Building a nanobody against a glyoxylase from Metallosphaera yellowstonensis

The residue to notice on this target is an aspartate in a loop beside the binding site, a negative charge next to strands lined with greasy valines, leucines and an isoleucine. The target is a zinc-dependent hydrolase of the glyoxylase type, and the sequence here may be one domain of it. The binder is a nanobody, numbered sequentially along its chain.

Target sequence: MEGVNVIYTPGHTSDSVTLHLPHENVVIVGDILQGTGSGLRLPVIYEDKDQLLESVRRIASLNPQFVYVSHGTSGKPRWPDEIK

Starting nanobody: EVQLVESGGGLVQPGGSLRLSCAASGVTGDIVLVGWFRQAPGKGREFVATHLRRDGADRTNYADSVKGRFTISRDNAGNSVYLQMNSLRAEDTAVYYCLFAIPNPDDPDILPGYWGQGTQVTVSS

Folding the sequences together gives this model.
């Protein structure tokens, strides 16, 4: 298994990153998203909301099959309404 | 060629501790990310912990289910990563896999990821 893309995803902090494993079509999001039983949501605390939304939209555009989160439930993504 | 070997798994009682190790060989560049994932029988592979080293700074992330109980670390010389697991519970029973990600000098936007073979952790009374 090979290939991990490091993607800068600021907003929660200026140094937040997201990992994309393209062979598995999954992402590992650090602190920019939290998992709930009804889908993914934005963290309650962040440094810059506009950056956070842009970062989440960028990750959503990868169309991952699975999202690993640091907080809450990892799973098949249902993206937050705020990025629409 | 890069090879990863996990060790340190075993059988332990609830409340006990184990320390997992993962050693890389064949590495020709800086390891940017190390991590631990686990897979229980009949389930998918679950994120446990990551350590990202970038621009002289270190960052750790943990799954909620292990925060305060597990600690990821790596040696400064560089090719080993560890997972200290304290206060183990039956639900921590799984095969634990390490992951290393190393820069590709030909395409800096891609970090090849390498998985170990897994080490079994069983928490049972």
């Amino acid at each position: 298994m090979e290939g991990v893309n490091v993607i800068y995803t600021p907003g929660h902090t200026s140094d937040s990153v997201t990992l994309h494993l393209p062979h598995e079509n999954v992402v590992i999001v650090g602190d920019i998203l939290q998992g709930t039983g009804s889908g993914l949501r934005l963290p309650v605390i962040y440094e810059d909301k506009d950056q956070l939304l842009e970062s989440v939209r960028r990750i959503a555009s990868l169309n991952p099959q699975f999202v690993y989160v640091s907080h809450g439930t990892s799973g098949k993504p249902r993206w937050p309404d705020e990025i629409k | 060629e890069v090879q990863l070997v996990e060790s340190g798994g075993g059988l332990v009682q609830p409340g006990g501790s184990l320390r997992l190790s993962c050693a890389a060989s064949g590495v020709t560049g800086d390891i940017v990310l190390v991590g631990w994932f686990r897979q229980a029988p009949g389930k998918g592979r679950e994120f446990v912990a990551t350590h990202l080293r970038r621009d002289g700074a270190d960052r750790t992330n943990y799954a909620d289910s292990v925060k305060g109980r597990f600690t990821i670390s790596r040696d400064n010389a560089g090719n080993s990563v560890y997972l200290q697991m304290n206060s183990l519970r039956a639900e921590d029973t799984a095969v634990y896999y390490c992951l290393f990600a190393i820069p590709n000098p030909d395409d800096p936007d891609i970090l090849p990821g390498y998985w170990g073979q897994g080490t079994q952790v069983t928490v049972s009374s």

The aspartate is D15. In the starting model, the binder's R59, in CDR2, formed a salt bridge with it. Nearby, the binder's L52 rested against the target's V17 and its R54 against Y8. In CDR3, the binder's L111 paired backbone to backbone with the target's V4 and covered V6. Framework residues F37, F47 and W115 added greasy contacts. All of this is computed, structures and outcomes alike: none of these nanobodies was made or tested in a laboratory.

With L to W at position 52 (CDR2) and P to L at position 112 (CDR3), the first candidate was predicted to grip the target worse. L52 had rested against the target's V17, while P112 only grazed G3 and V4. Neither new side chain could be placed reliably, so the contacts don't say which substitution did the harm. The parent sequence stayed as it was.

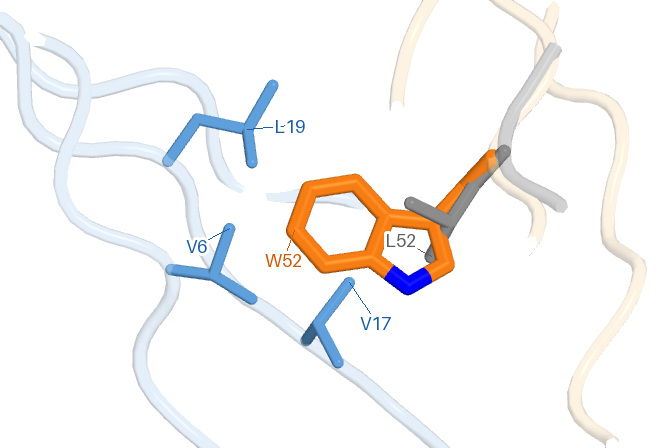
L52W on the binder, old side chain gray and new one orange, laid onto the earlier design's pose, with the target's V6, V17 and L19 in blue. The close-ups each come from a single predicted structure, whose polar contacts are dashed; the text follows the consensus of the predictions, so the two can differ.

The next candidate carried one substitution, I to T at position 110 in CDR3, and its predicted affinity was lower than the parent sequence's. The isoleucine had only brushed the target's V4 and N5, and the threonine's position was uncertain. Those contacts don't explain the loss. I110 was kept.

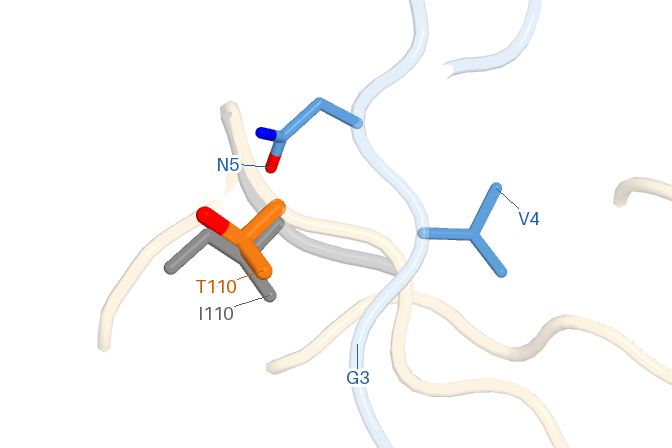
I110T on the binder, laid onto the earlier design's pose, with the target's G3, V4 and N5.

Then came L to I at position 111, and the predicted direction for binding was downward. L111 had covered the target's V6 while its backbone paired with V4; the isoleucine had no reliable placement. The two side chains are equally greasy but branch differently, so shape may be what mattered. L111 stayed.

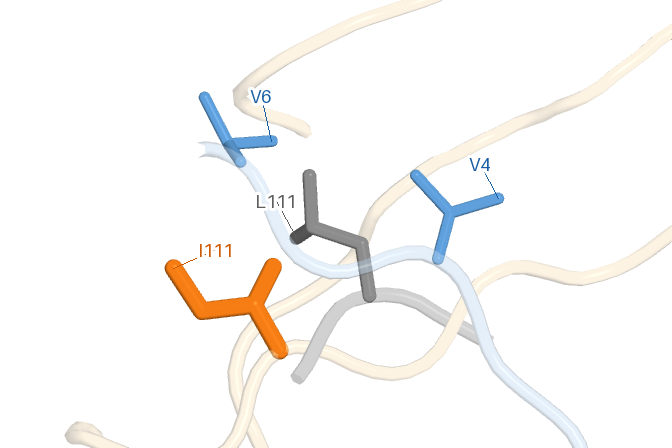
L111I on the binder, with the target's V4 and V6.

Binding after L to F at position 52, A to R at 57 and R to K at 59, all in CDR2, was predicted to improve. F52 reached both V6 and V17 on the target, where the leucine had met only V17. R57 lay against Y8 and D15, which A57 had not touched. K59 kept the salt bridge with D15, though the binder's D64 lost a hydrogen bond to H71. The larger aromatic and the added positive charge probably suited this greasy, acidic corner, but the three changes can't be separated. All three were carried forward.

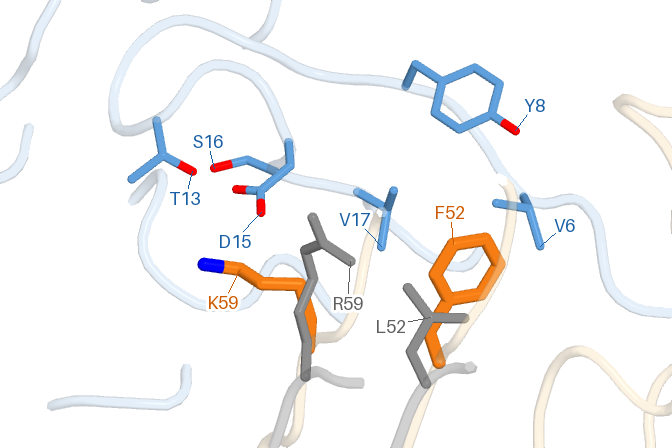
L52F and R59K on the binder, with the target's V6, Y8, T13, D15, S16 and V17.

Computed for R to T at position 57 together with D to N at position 107 in CDR3: tighter binding to the target. The result is surprising, because T57 touched only the target's D15 and gave up Y8, while position 107 met nothing on the target before or after. The contacts don't account for the gain. Both substitutions joined the parent sequence.

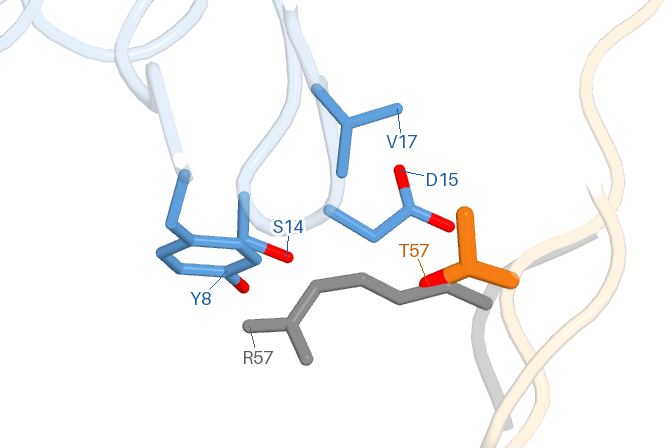
R57T on the binder, with the target's Y8, S14, D15 and V17.

With T to I at position 50 (CDR2) and P to L at position 112, the next candidate was predicted to grip the target far worse. T50 had only skimmed the target's L19 and I28, while P112 now sat against M1. Neither replacement settled into a dependable position. Leucine lacks proline's rigid ring, which may have loosened the loop, but the isoleucine could equally be to blame. The parent sequence was unchanged.

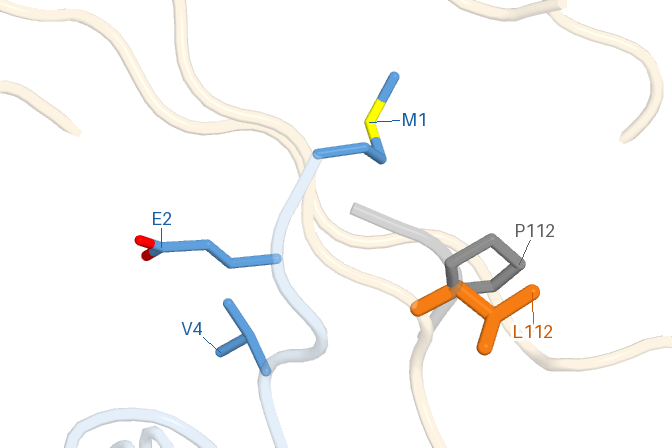
P112L on the binder, with the target's M1, E2 and V4.

The candidate with P to D at position 103, in CDR3, had a higher predicted affinity than the parent sequence. Neither the proline nor the aspartate touched the target. Contacts appeared elsewhere on the binder instead: R54 hydrogen-bonded to the target's Y8, D64 to the backbone of G72, and A101 settled against V4. The benefit was therefore probably indirect. D103 was carried forward.

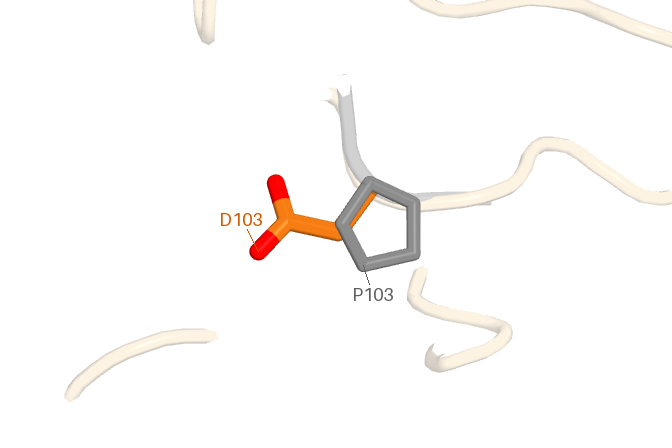
P103D on the binder, where no target residue is close enough to be drawn.

For T to V at position 57, K to R at 59 and L to A at 111, the predicted direction was steeply downward. V57 still met the target's D15, but R59 exchanged its salt bridge with D15 for one with the target's D31. A111 merely grazed N5 and V6, and the backbone pairing with V4 was gone. Alanine is much smaller than leucine, so lost greasy cover is a likely contributor, though not one this trio isolates. None of the three was kept.

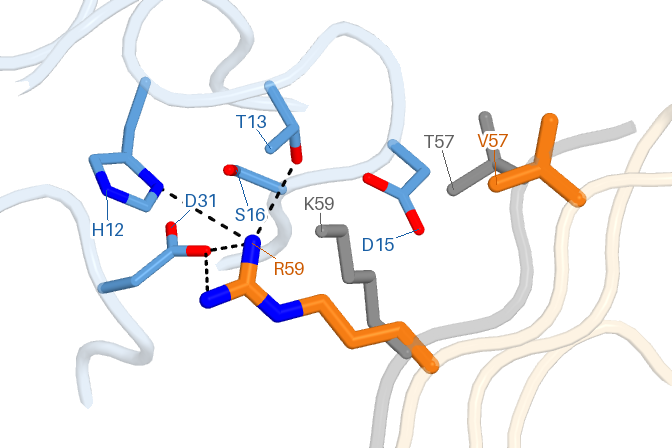
K59R and T57V on the binder, with the old binder laid onto the new pose and the target's H12, T13, D15, S16 and D31.

Binding after K to G at position 59, made alone, was predicted to deteriorate badly. K59 had hydrogen-bonded to the target's T13, lain along D15 and formed a salt bridge with it. Glycine has no side chain, and every one of those contacts vanished. Losing the positive charge opposite D15 is the natural explanation. K59 stayed.

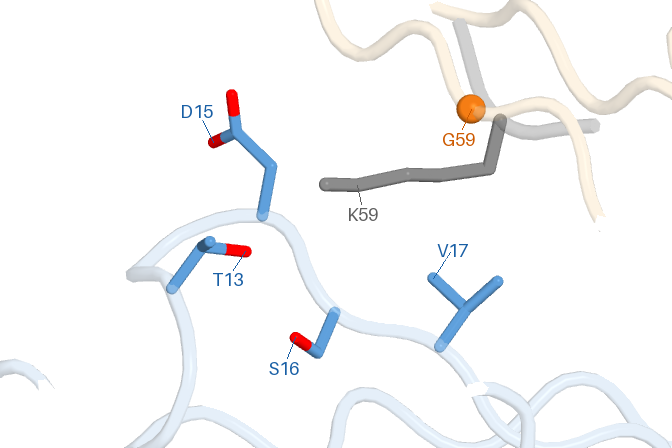
K59G on the binder, with the target's T13, D15, S16 and V17.

Computed for T to H at position 50 with F to M at position 52: essentially unaltered binding to the target. The nanobody shifted its pose. H50 left the target's L19 and hydrogen-bonded to D15, while M52 moved from V6 and V17 to Y8 and D15. The binder's R45 lost its backbone hydrogen bond to Y68. New polar contacts may have offset the lost ones. The parent sequence was retained.

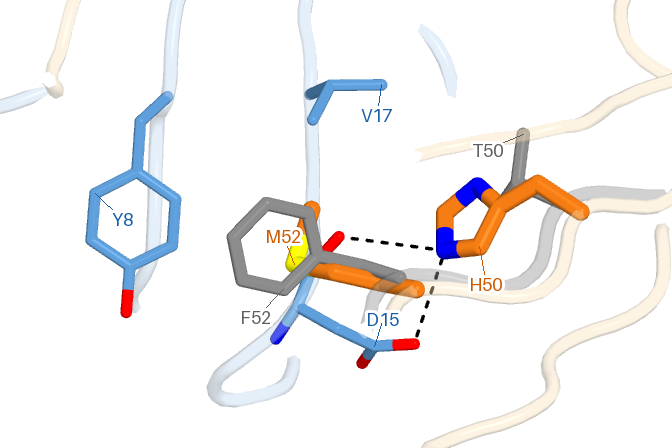
T50H and F52M on the binder, with the old binder laid onto the new pose and the target's Y8, D15 and V17.

With R to K at position 54 (CDR2) and L to V at position 111, the next candidate was predicted to grip the target far worse. K54 kept the positive charge but only skimmed Y8, where R54 had formed a hydrogen bond. V111 lost its cover over V6, and its backbone paired with V6 instead of V4. Valine's smaller side chain may have hurt, but the two effects are entangled. Neither substitution was kept.

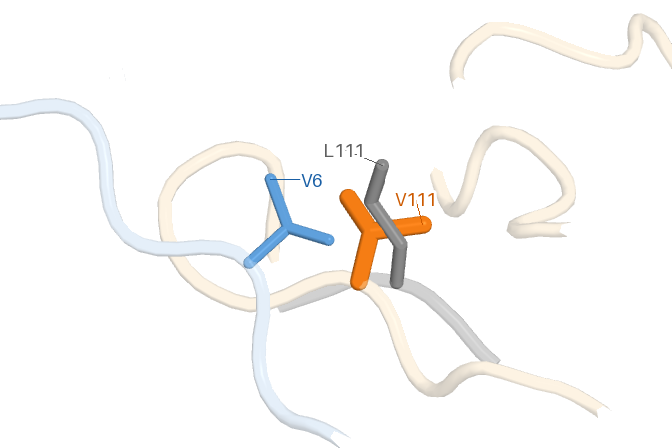
L111V on the binder, with the old binder laid onto the new pose and the target's V6.

The candidate with R to I at position 54 alone had a far lower predicted affinity than the parent sequence. The hydrogen bond to the target's Y8 disappeared, and I54 made no lasting contact. Isoleucine's side chain can't hydrogen-bond, which plausibly explains the drop. R54 remained.

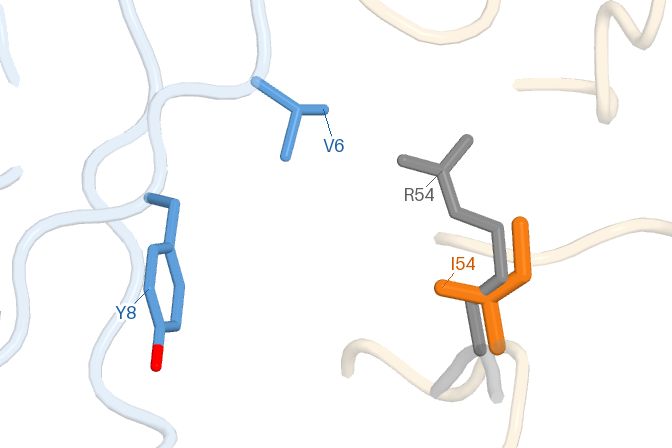
R54I on the binder, with the target's V6 and Y8.

For T to S at position 50 and Y to S at position 114, in CDR3, the predicted direction was sharply downward. S50 lost the threonine's contact with the target's L19, and S114 gave up M1 for a glancing touch on V4. The binder's P112 also came away from M1. Both serines are smaller and offer less greasy surface, a likely but shared cause. The parent sequence stood.

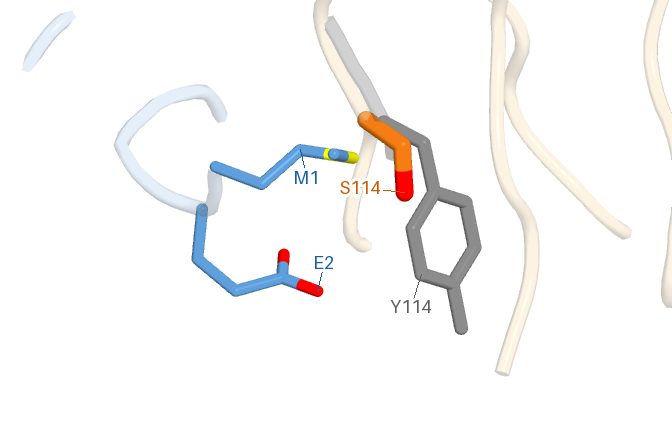
Y114S on the binder, with the old binder laid onto the new pose and the target's M1 and E2.

Binding after T to R at position 57 and I to T at position 110 was predicted to improve. R57 lay against the target's Y8, D15 and V17, where T57 had only grazed them, and T110 hydrogen-bonded to N5. The binder's F52 and D55 also gained contacts with Y8, while K59 lost its hydrogen bond to T13. Arginine's length and charge suit a site beside D15, but the pair shares the credit. Both were carried forward.

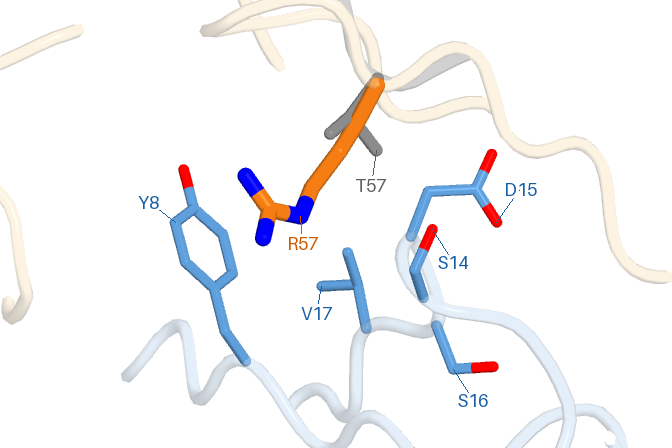
T57R on the binder, with the target's Y8, S14, D15, S16 and V17.

Computed for D to E at position 109, in CDR3: practically unaltered binding to the target. The backbone pairing with the target's V6 was the same before and after. Since the contact runs through the backbone, a slightly longer acid probably changed little. D109 was kept.

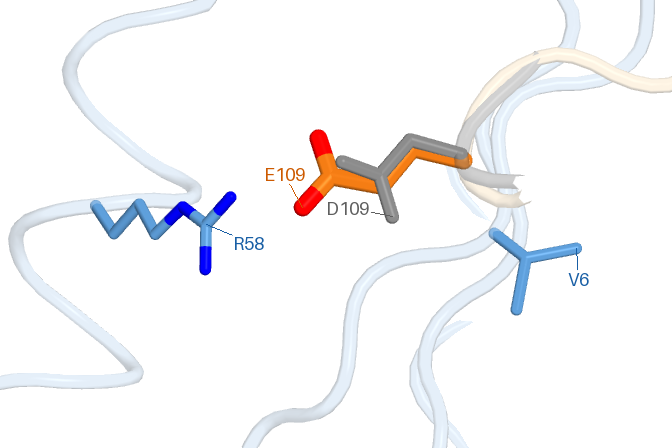
D109E on the binder, with the target's V6 and R58.

With D to N at position 55 (CDR2) and D to N at position 109, the next candidate was predicted to grip the target worse. N55 lost the hydrogen bond to the target's Y8, while N109 kept its backbone pairing with V6. The binder's R57 gained a hydrogen bond to the backbone of D15 but left V17. The lost Y8 contact is the likelier cause, though the pair doesn't prove it. Neither asparagine was adopted.

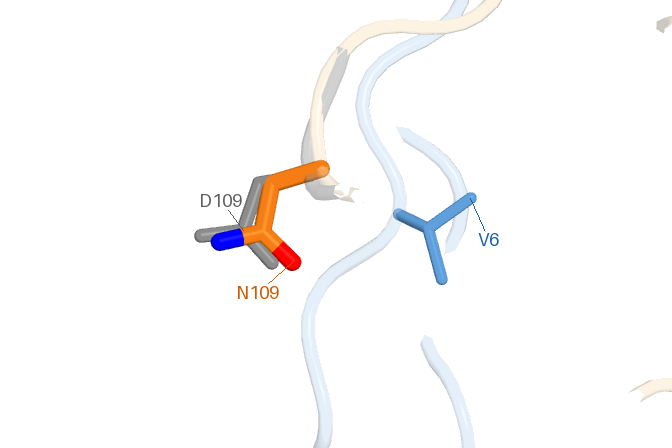
D109N on the binder, with the target's V6.

That left the parent sequence as the overall best, with F52, R57, K59, D103, N107 and T110 in place of the starting residues. It was predicted to bind far better than the starting nanobody.

Final nanobody: EVQLVESGGGLVQPGGSLRLSCAASGVTGDIVLVGWFRQAPGKGREFVATHFRRDGRDKTNYADSVKGRFTISRDNAGNSVYLQMNSLRAEDTAVYYCLFAIDNPDNPDTLPGYWGQGTQVTVSS

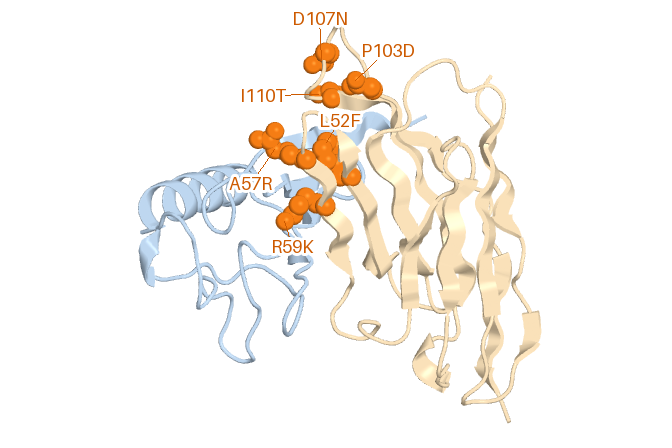
The whole final complex, with the target in pale blue, the binder in pale orange and the side chains that differ from the start as orange spheres.

What does this target want from a binder? Around D15, the predictions favor a long, positive side chain at position 59; removing it was costly on its own. Lysine served in the best design, and arginine's one return there was clouded by companions. Position 54 wants arginine to hydrogen-bond with Y8: isoleucine failed alone, and lysine failed alongside another change. D55 appears to help at Y8 too. Position 57 is less settled, since both arginine and threonine appeared in improved designs.

Over the greasy strands, phenylalanine suits position 52, although methionine held level in a shifted pose. Position 111 favors leucine against V6; isoleucine lost alone, and alanine and valine lost in company. Near M1, P112 and Y114 are best left in place, as is T50 by L19, though the evidence comes only from combined changes. At 109 the backbone does the work, so glutamate was tolerated.

The predictions advise against trimming these contacts or removing the positive charges at 54 and 59. They also warn that context matters: threonine at 110 hurt alone in the starting design, yet belonged to a later improvement. And a residue that never touches the target, like D103, can still help.